Designing a minibinder against a DUF7683 domain-containing protein

Our target is a DUF7683 domain-containing protein from Cyanobacteriota, or possibly one domain of it. The site spans strands and loops, mixing exposed nonpolar side chains with acidic ones.

Target sequence: MITHQPLVQRVIRWYDKYGDDFIGEKVLEDVNLSHLQSLFKVESINPMYDCYLIECTEQKKYLENTFSLEIYTDLYDYFIECDAI

Starting minibinder, 94 residues: GILSELVSLLREFLKNEGSLSPEQKEILEAFIENIEEKVESNDELFRAFYEFAEETEDEDEEFVEIVKAVIDKIFEFLLETARENRRRKRRRRQ

In silico complex, binder last:
Amino acid sequence: MITHQPLVQRVIRWYDKYGDDFIGEKVLEDVNLSHLQSLFKVESINPMYDCYLIECTEQKKYLENTFSLEIYTDLYDYFIECDAI
Amino acid sequence: GILSELVSLLREFLKNEGSLSPEQKEILEAFIENIEEKVESNDELFRAFYEFAEETEDEDEEFVEIVKAVIDKIFEFLLETARENRRRKRRRRQ
Repeated sequence: MITHQPLVQRVIRWYDKYGDDFIGEKVLEDVNLSHLQSLFKVESINPMYDCYLIECTEQKKYLENTFSLEIYTDLYDYFIECDAI
Repeated sequence: GILSELVSLLREFLKNEGSLSPEQKEILEAFIENIEEKVESNDELFRAFYEFAEETEDEDEEFVEIVKAVIDKIFEFLLETARENRRRKRRRRQ
């Protein structure tokens, strides 16, 4: 009973592929955490507070379809990030 | 690395916490040593958290609150270091 988890928000952020420039972000609504854990091969005990780079077609397609995004991995690096709220 | 920074932060917190008995300090020091010696990933770190929380849940209320504060420091540290981890993950592709 002494464990609690902070309130967090999941955000996809993307950056220039060869620079540090921040390009854009979108808050992800109604995130299915267990599906994200499976998609990024993270254990269920890990609440995914780190950042996770989109690297494969399965990740890209799930995120595009689920959150109505167009993901251009040839132009940008996309990360699933976690913010405290 | 990042894990050694977390361990240092936790040890400094413990050193400054004046309300702990010697036995309670030993319990927290053992937890910190377990992280330092055995944890190599965030998955293992969270497993260590939940195991420690379960082992200490029946302690007195003041100690339980201190354990919660330790866990909150760990969560805050992980959320705050994600930017540096982003840079590392991008560079590995180079």

Binder helix 3 meets the target loop from E43 to Y49. Helix 4 runs from target H4 past Y49 and D50 to F79, which is flanked by the acids D20 and D77. All structures and outcomes here are computed predictions, not measurements. Substitutions are always in the binder, and each mutant is compared with the parent sequence, the best design so far.

What verdict would you give F to R at position 46, R to E at 86 and K to Q at 89?

Result: Unfavourable; predicted binding falls sharply. In the parent, F46 lies against target I45, N46, P47 and Y49, R86 against target Y15 and F79, and K89 pairs with target D50. The mutant cannot be placed reliably, so we can only infer that losing a ring and making helix 4 more negative suit this site poorly.

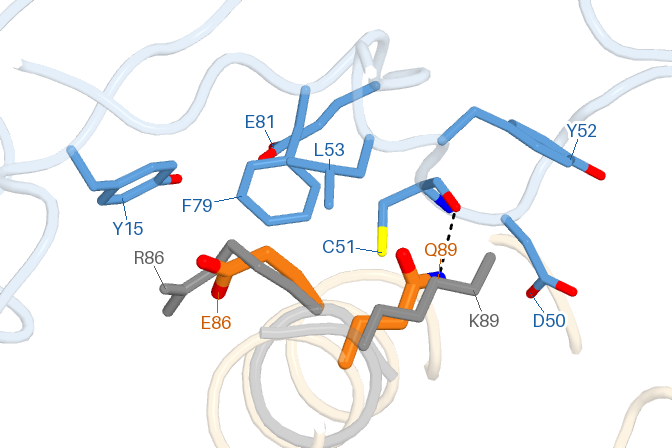
R to E at 86 and K to Q at 89, with old side chains gray, new ones orange, and target residues including Y15, D50 and F79 blue. Throughout, dashed lines are the polar contacts of just the one model drawn; some don't hold up in repeat predictions, and the text doesn't count them.

F to I at position 46, L to I at 79 and R to K at 86: keep or toss?

Result: Toss; modelled binding worsens. Binder I46 no longer reaches target I45 or Y49, and I79 loses target C82. Binder K86 gains a salt bridge to target E81, apparently too little to offset the thinner nonpolar contact.

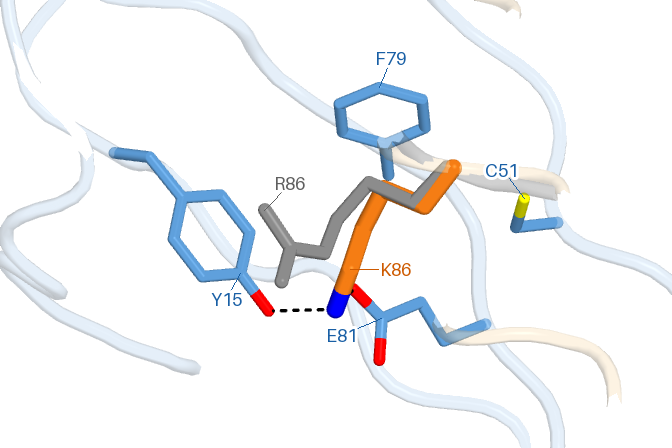
R to K at 86, with target Y15, C51, F79 and E81.

Which direction does affinity move with K to F at position 68, R to L at 86 and K to V at 89?

Result: Nowhere much; predicted affinity stays put, and so does the parent. Binder F68 settles against target I2, and L86 keeps the arginine's neighbours. Binder V89 retains target F79 but gives up D50 and C51. Nonpolar gains may balance polar losses.

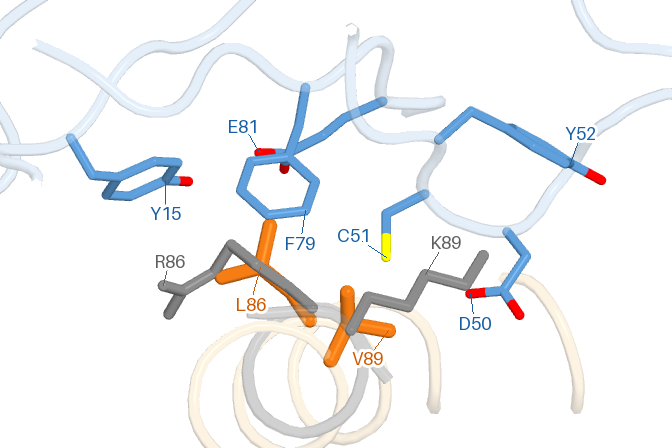
R to L at 86 and K to V at 89, with target Y15, D50, C51 and F79.

Judge the mutant with F to L at position 46 and D to N at 72: does binding drop?

Result: No, it is predicted to hold about steady, and we retain the parent. Binder L46 touches only target N46, and N72 loses the hydrogen bond to target H4. The contacts do not explain why these losses are tolerated.

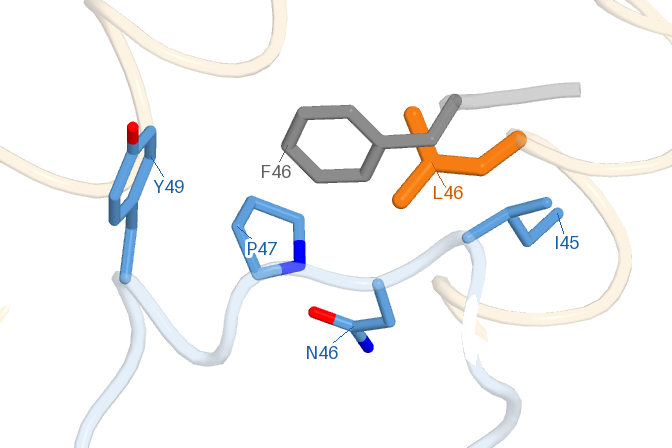
F to L at 46, with target I45, N46, P47 and Y49.

Will the target be bound less tightly after F to T at position 46 and R to H at 93?

Result: Yes, less tightly, as modelled. The binder's small, polar T46 loses target I45 and Y49. Its H93 stays against target L53 and escapes the like charge of K17, but forfeits the salt bridge to D77. Either substitution could be responsible.

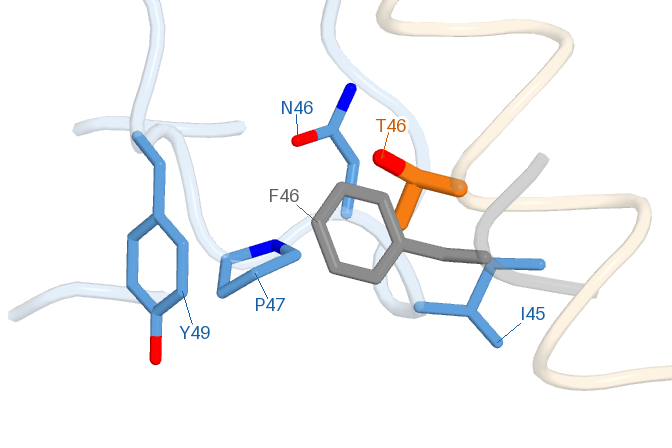
F to T at 46, with target I45, N46, P47 and Y49.

Do L to I at position 79 and R to K at 90 cost us anything?

Result: No real cost; computed binding holds, and the parent stands. Binder I79 trades target C82 for A84. Binder K90 still bonds to target D77 and the backbone around K17, while R86 takes over its salt bridge to target D20, which may compensate.

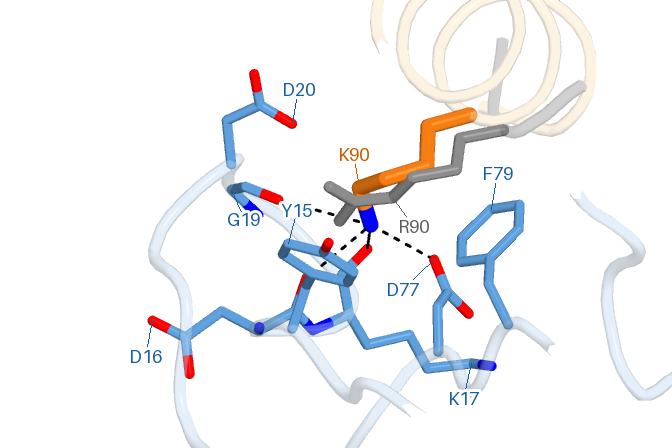
R to K at 90, with target D16, K17, G19, D20 and D77.

What is your verdict on F to M at position 75, K to M at 89 and R to Y at 90?

Result: Neutral; predicted binding is roughly flat, so nothing carries forward. Binder M75 keeps only target Y49, and M89 only target F79. Binder Y90 replaces salt bridges with ring contact and a hydrogen bond to target D77. Again R86 picks up target D20, perhaps cushioning the losses.

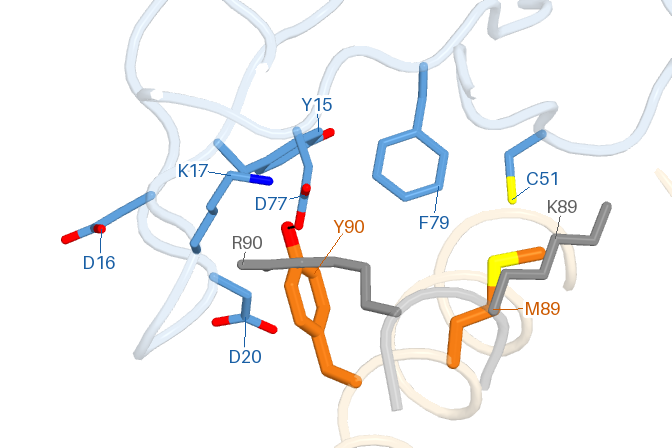
R to Y at 90 and K to M at 89, with target K17, D20, D77 and F79.

F to A at position 75 and K to Y at 89: keep or toss?

Result: Keep; predicted binding improves greatly, and this becomes the parent sequence. Binder A75 still touches target P6 and Y49, while Y89 hydrogen-bonds to target D50 and rests against C51 and F79. Binder L79 now also reaches target A84. Less bulk at 75 may let the helix seat better, though we cannot separate that from the tyrosine's contribution.

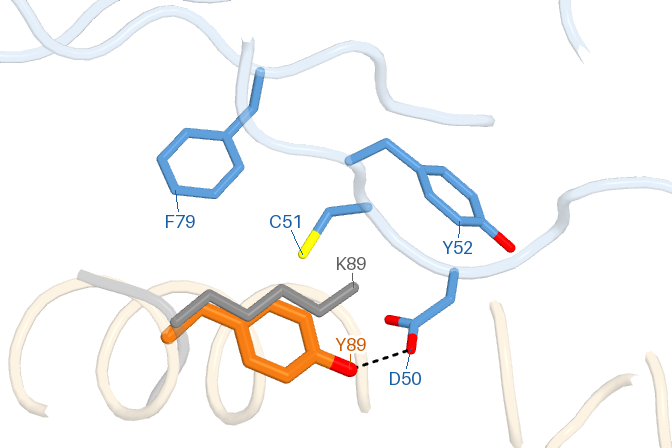
K to Y at 89, with target D50, C51, Y52 and F79.

Which way does affinity move with E to Q at position 51 and L to I at 79?

Result: Upward, by prediction, and both substitutions join the parent. Binder I79 leaves target Y49 and lies along the strand residues C82, D83 and A84. Position 51 has no lasting target contact either way, though removing a negative charge could help near an acidic surface. Earlier mutants containing I79 did not improve, so any benefit may depend on its company.

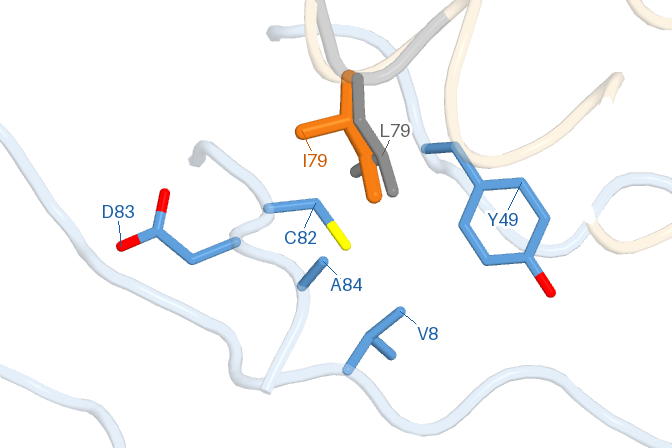
L to I at 79, with target Y49, C82, D83 and A84.

Judge E to V at position 57, N to K at 85 and R to W at 86: does binding drop?

Result: Yes, modelled binding drops. Binder V57 touches target M1 but cannot keep the side-chain hydrogen bond to its backbone. Binder K85 and W86 both engage target D50, while Y89 loses its bond there and position 86 loses its salt bridge to target D20. The new interactions seem not to repay the old.

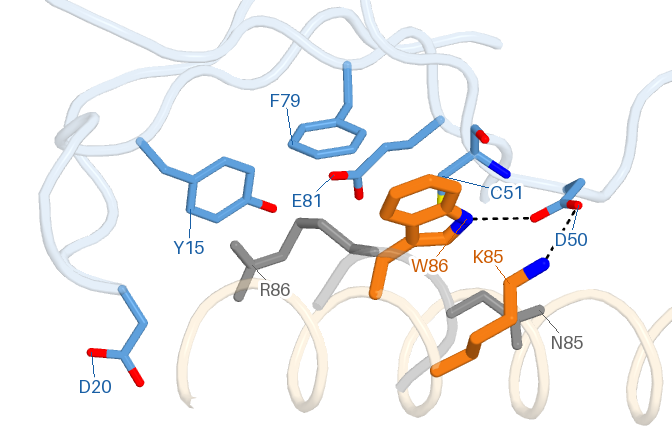
R to W at 86 and N to K at 85, with target D20, D50, C51 and F79.

Will the target be held less tightly after F to Y at position 46 and R to A at 86?

Result: Yes, a looser hold is expected. Binder Y46 keeps the phenylalanine's neighbours, whereas A86 loses target Y15, F79 and D20 and touches only C51. That points toward the missing arginine, although the added hydroxyl at 46 may also cost something.

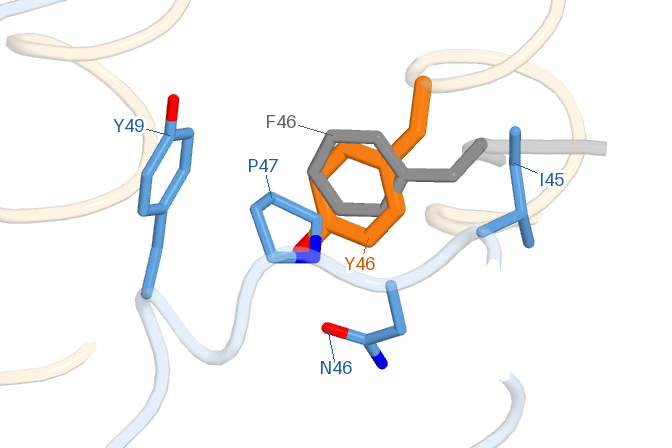
F to Y at 46, with target I45, N46, P47 and Y49.

Do N to T at position 42 and R to Y at 90 cost us any binding?

Result: Yes, much predicted binding is lost. Binder T42 drops the hydrogen bond to target D50 and only grazes N46. Binder Y90 surrenders backbone hydrogen bonds and salt bridges to target D20 and D77, and R47 parts from target E43. Since Y90 was tolerated earlier, position 42 or the changed background may matter.

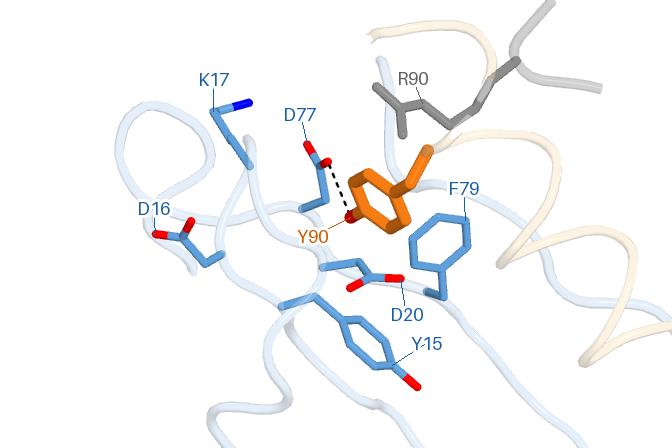
R to Y at 90, with the old binder overlaid on the new pose beside target K17, D20, D77 and F79.

What verdict goes to E to L at position 54, A to N at 75 and L to Y at 78?

Result: Unfavourable; computed binding goes far down. Position 54 makes no persistent target contact before or after. Binder N75 puts a polar amide against target P6 and Y49, and the larger Y78 extends from target Y49 to D50. Contacts with target M1 and H4 are lost elsewhere, suggesting that crowding shifts the binder.

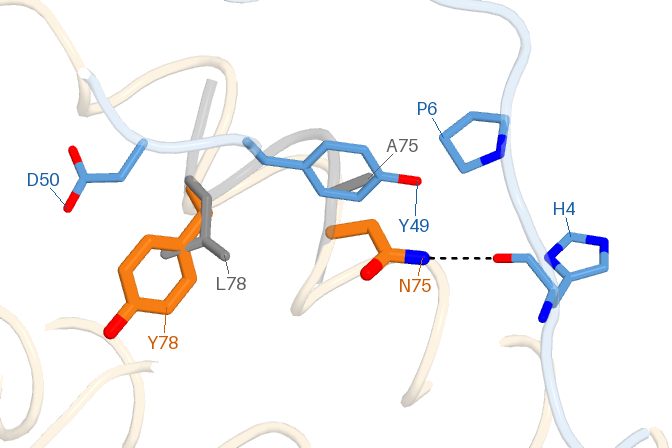
A to N at 75 and L to Y at 78, with target H4, P6, Y49 and D50.

I to F at position 79 and A to I at 82: keep or toss?

Result: Toss; predicted binding worsens greatly. Binder F79 adds target V8 and Y49 but leaves D83, and position 82 moves from target C51 to E81. Meanwhile, binder A75 loses target P6 and Y89 loses its bond to target D50. The extra bulk plausibly props the helix out of place.

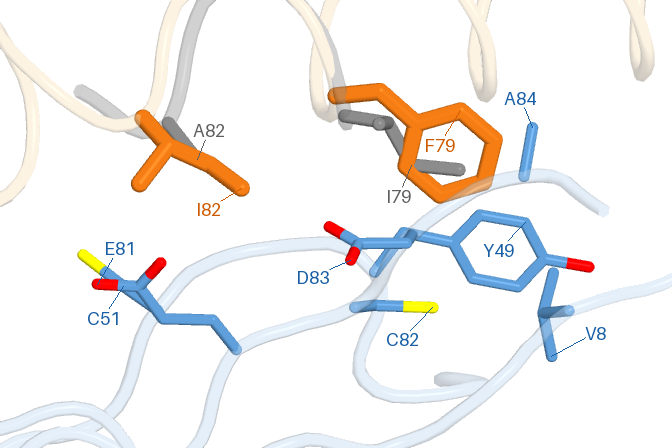
I to F at 79 and A to I at 82, with target V8, Y49, E81, C82 and A84.

Where does affinity go with K to D at position 68, N to R at 85 and Y to I at 89?

Result: Upward, as modelled, and all three enter the parent. Binder D68 keeps target H4 but leaves I2. Binder R85 turns a hydrogen bond with target D50 into a salt bridge, while I89 leaves that acid and sits against target L53 and F79. Binder R86 switches from target D20 to E81. Charge now meets charge at 85 and nonpolar meets nonpolar at 89, a plausible reason, though no substitution is isolated.

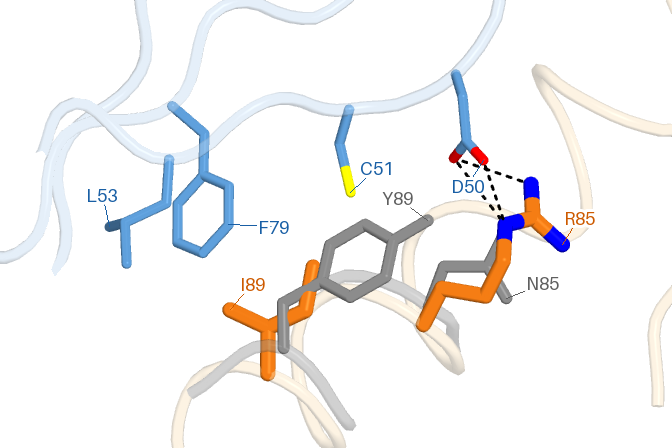
Y to I at 89 and N to R at 85, with target D50, C51, L53 and F79.

Judge A to I at position 53 and R to N at 86: does binding drop?

Result: Yes, it is predicted to drop. Position 53 goes from grazing target I2 to resting on M1. Neutral N86 offers target E81 only a hydrogen bond instead of a salt bridge, and binder R90 loses bonds to target D16, G19 and D77. Weakening this polar network probably outweighs the added contact.

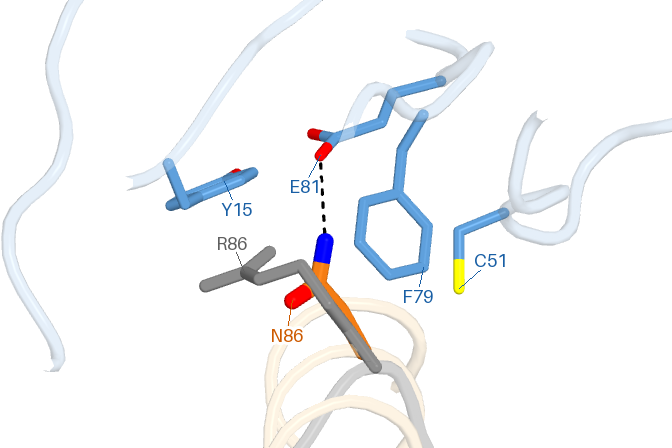
R to N at 86, with target Y15, C51, F79 and E81.

The best design overall therefore carries E to Q at position 51, K to D at 68, F to A at 75, L to I at 79, N to R at 85 and K to I at 89. It is predicted to bind far better than the start, with a confidently modelled interface.

Final sequence: GILSELVSLLREFLKNEGSLSPEQKEILEAFIENIEEKVESNDELFRAFYQFAEETEDEDEEFVEIVDAVIDKIAEFLIETARERRRRIRRRRQ

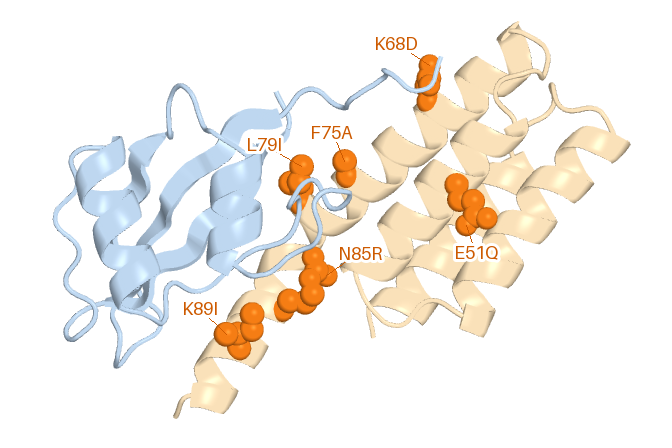
The final complex, with the target pale blue, the binder pale orange and side chains that differ from the start as orange spheres.

So what does this target want? On binder helix 3, the predictions favour phenylalanine at 46 across the target's I45 to Y49 loop, although leucine is tolerated in one mutant. Around it, binder N42, D43 and R47 supply polar partners for target D50, N46 and E43. Along the middle of helix 4, they favour compact nonpolar side chains: alanine at 75 and 82, leucine at 78 and isoleucine at 79.

Toward the end of that helix, they favour a side chain at 89 with nonpolar surface for target F79, and arginines at 85, 86, 90 and 93 facing target D50, E81 and D77. They argue against adding bulk from 75 to 82, placing small polar or charged residues at 46, and giving up the bond from 42. Replacing R86 also usually accompanies a predicted loss. Because every mutant combines substitutions, each of these preferences remains an inference.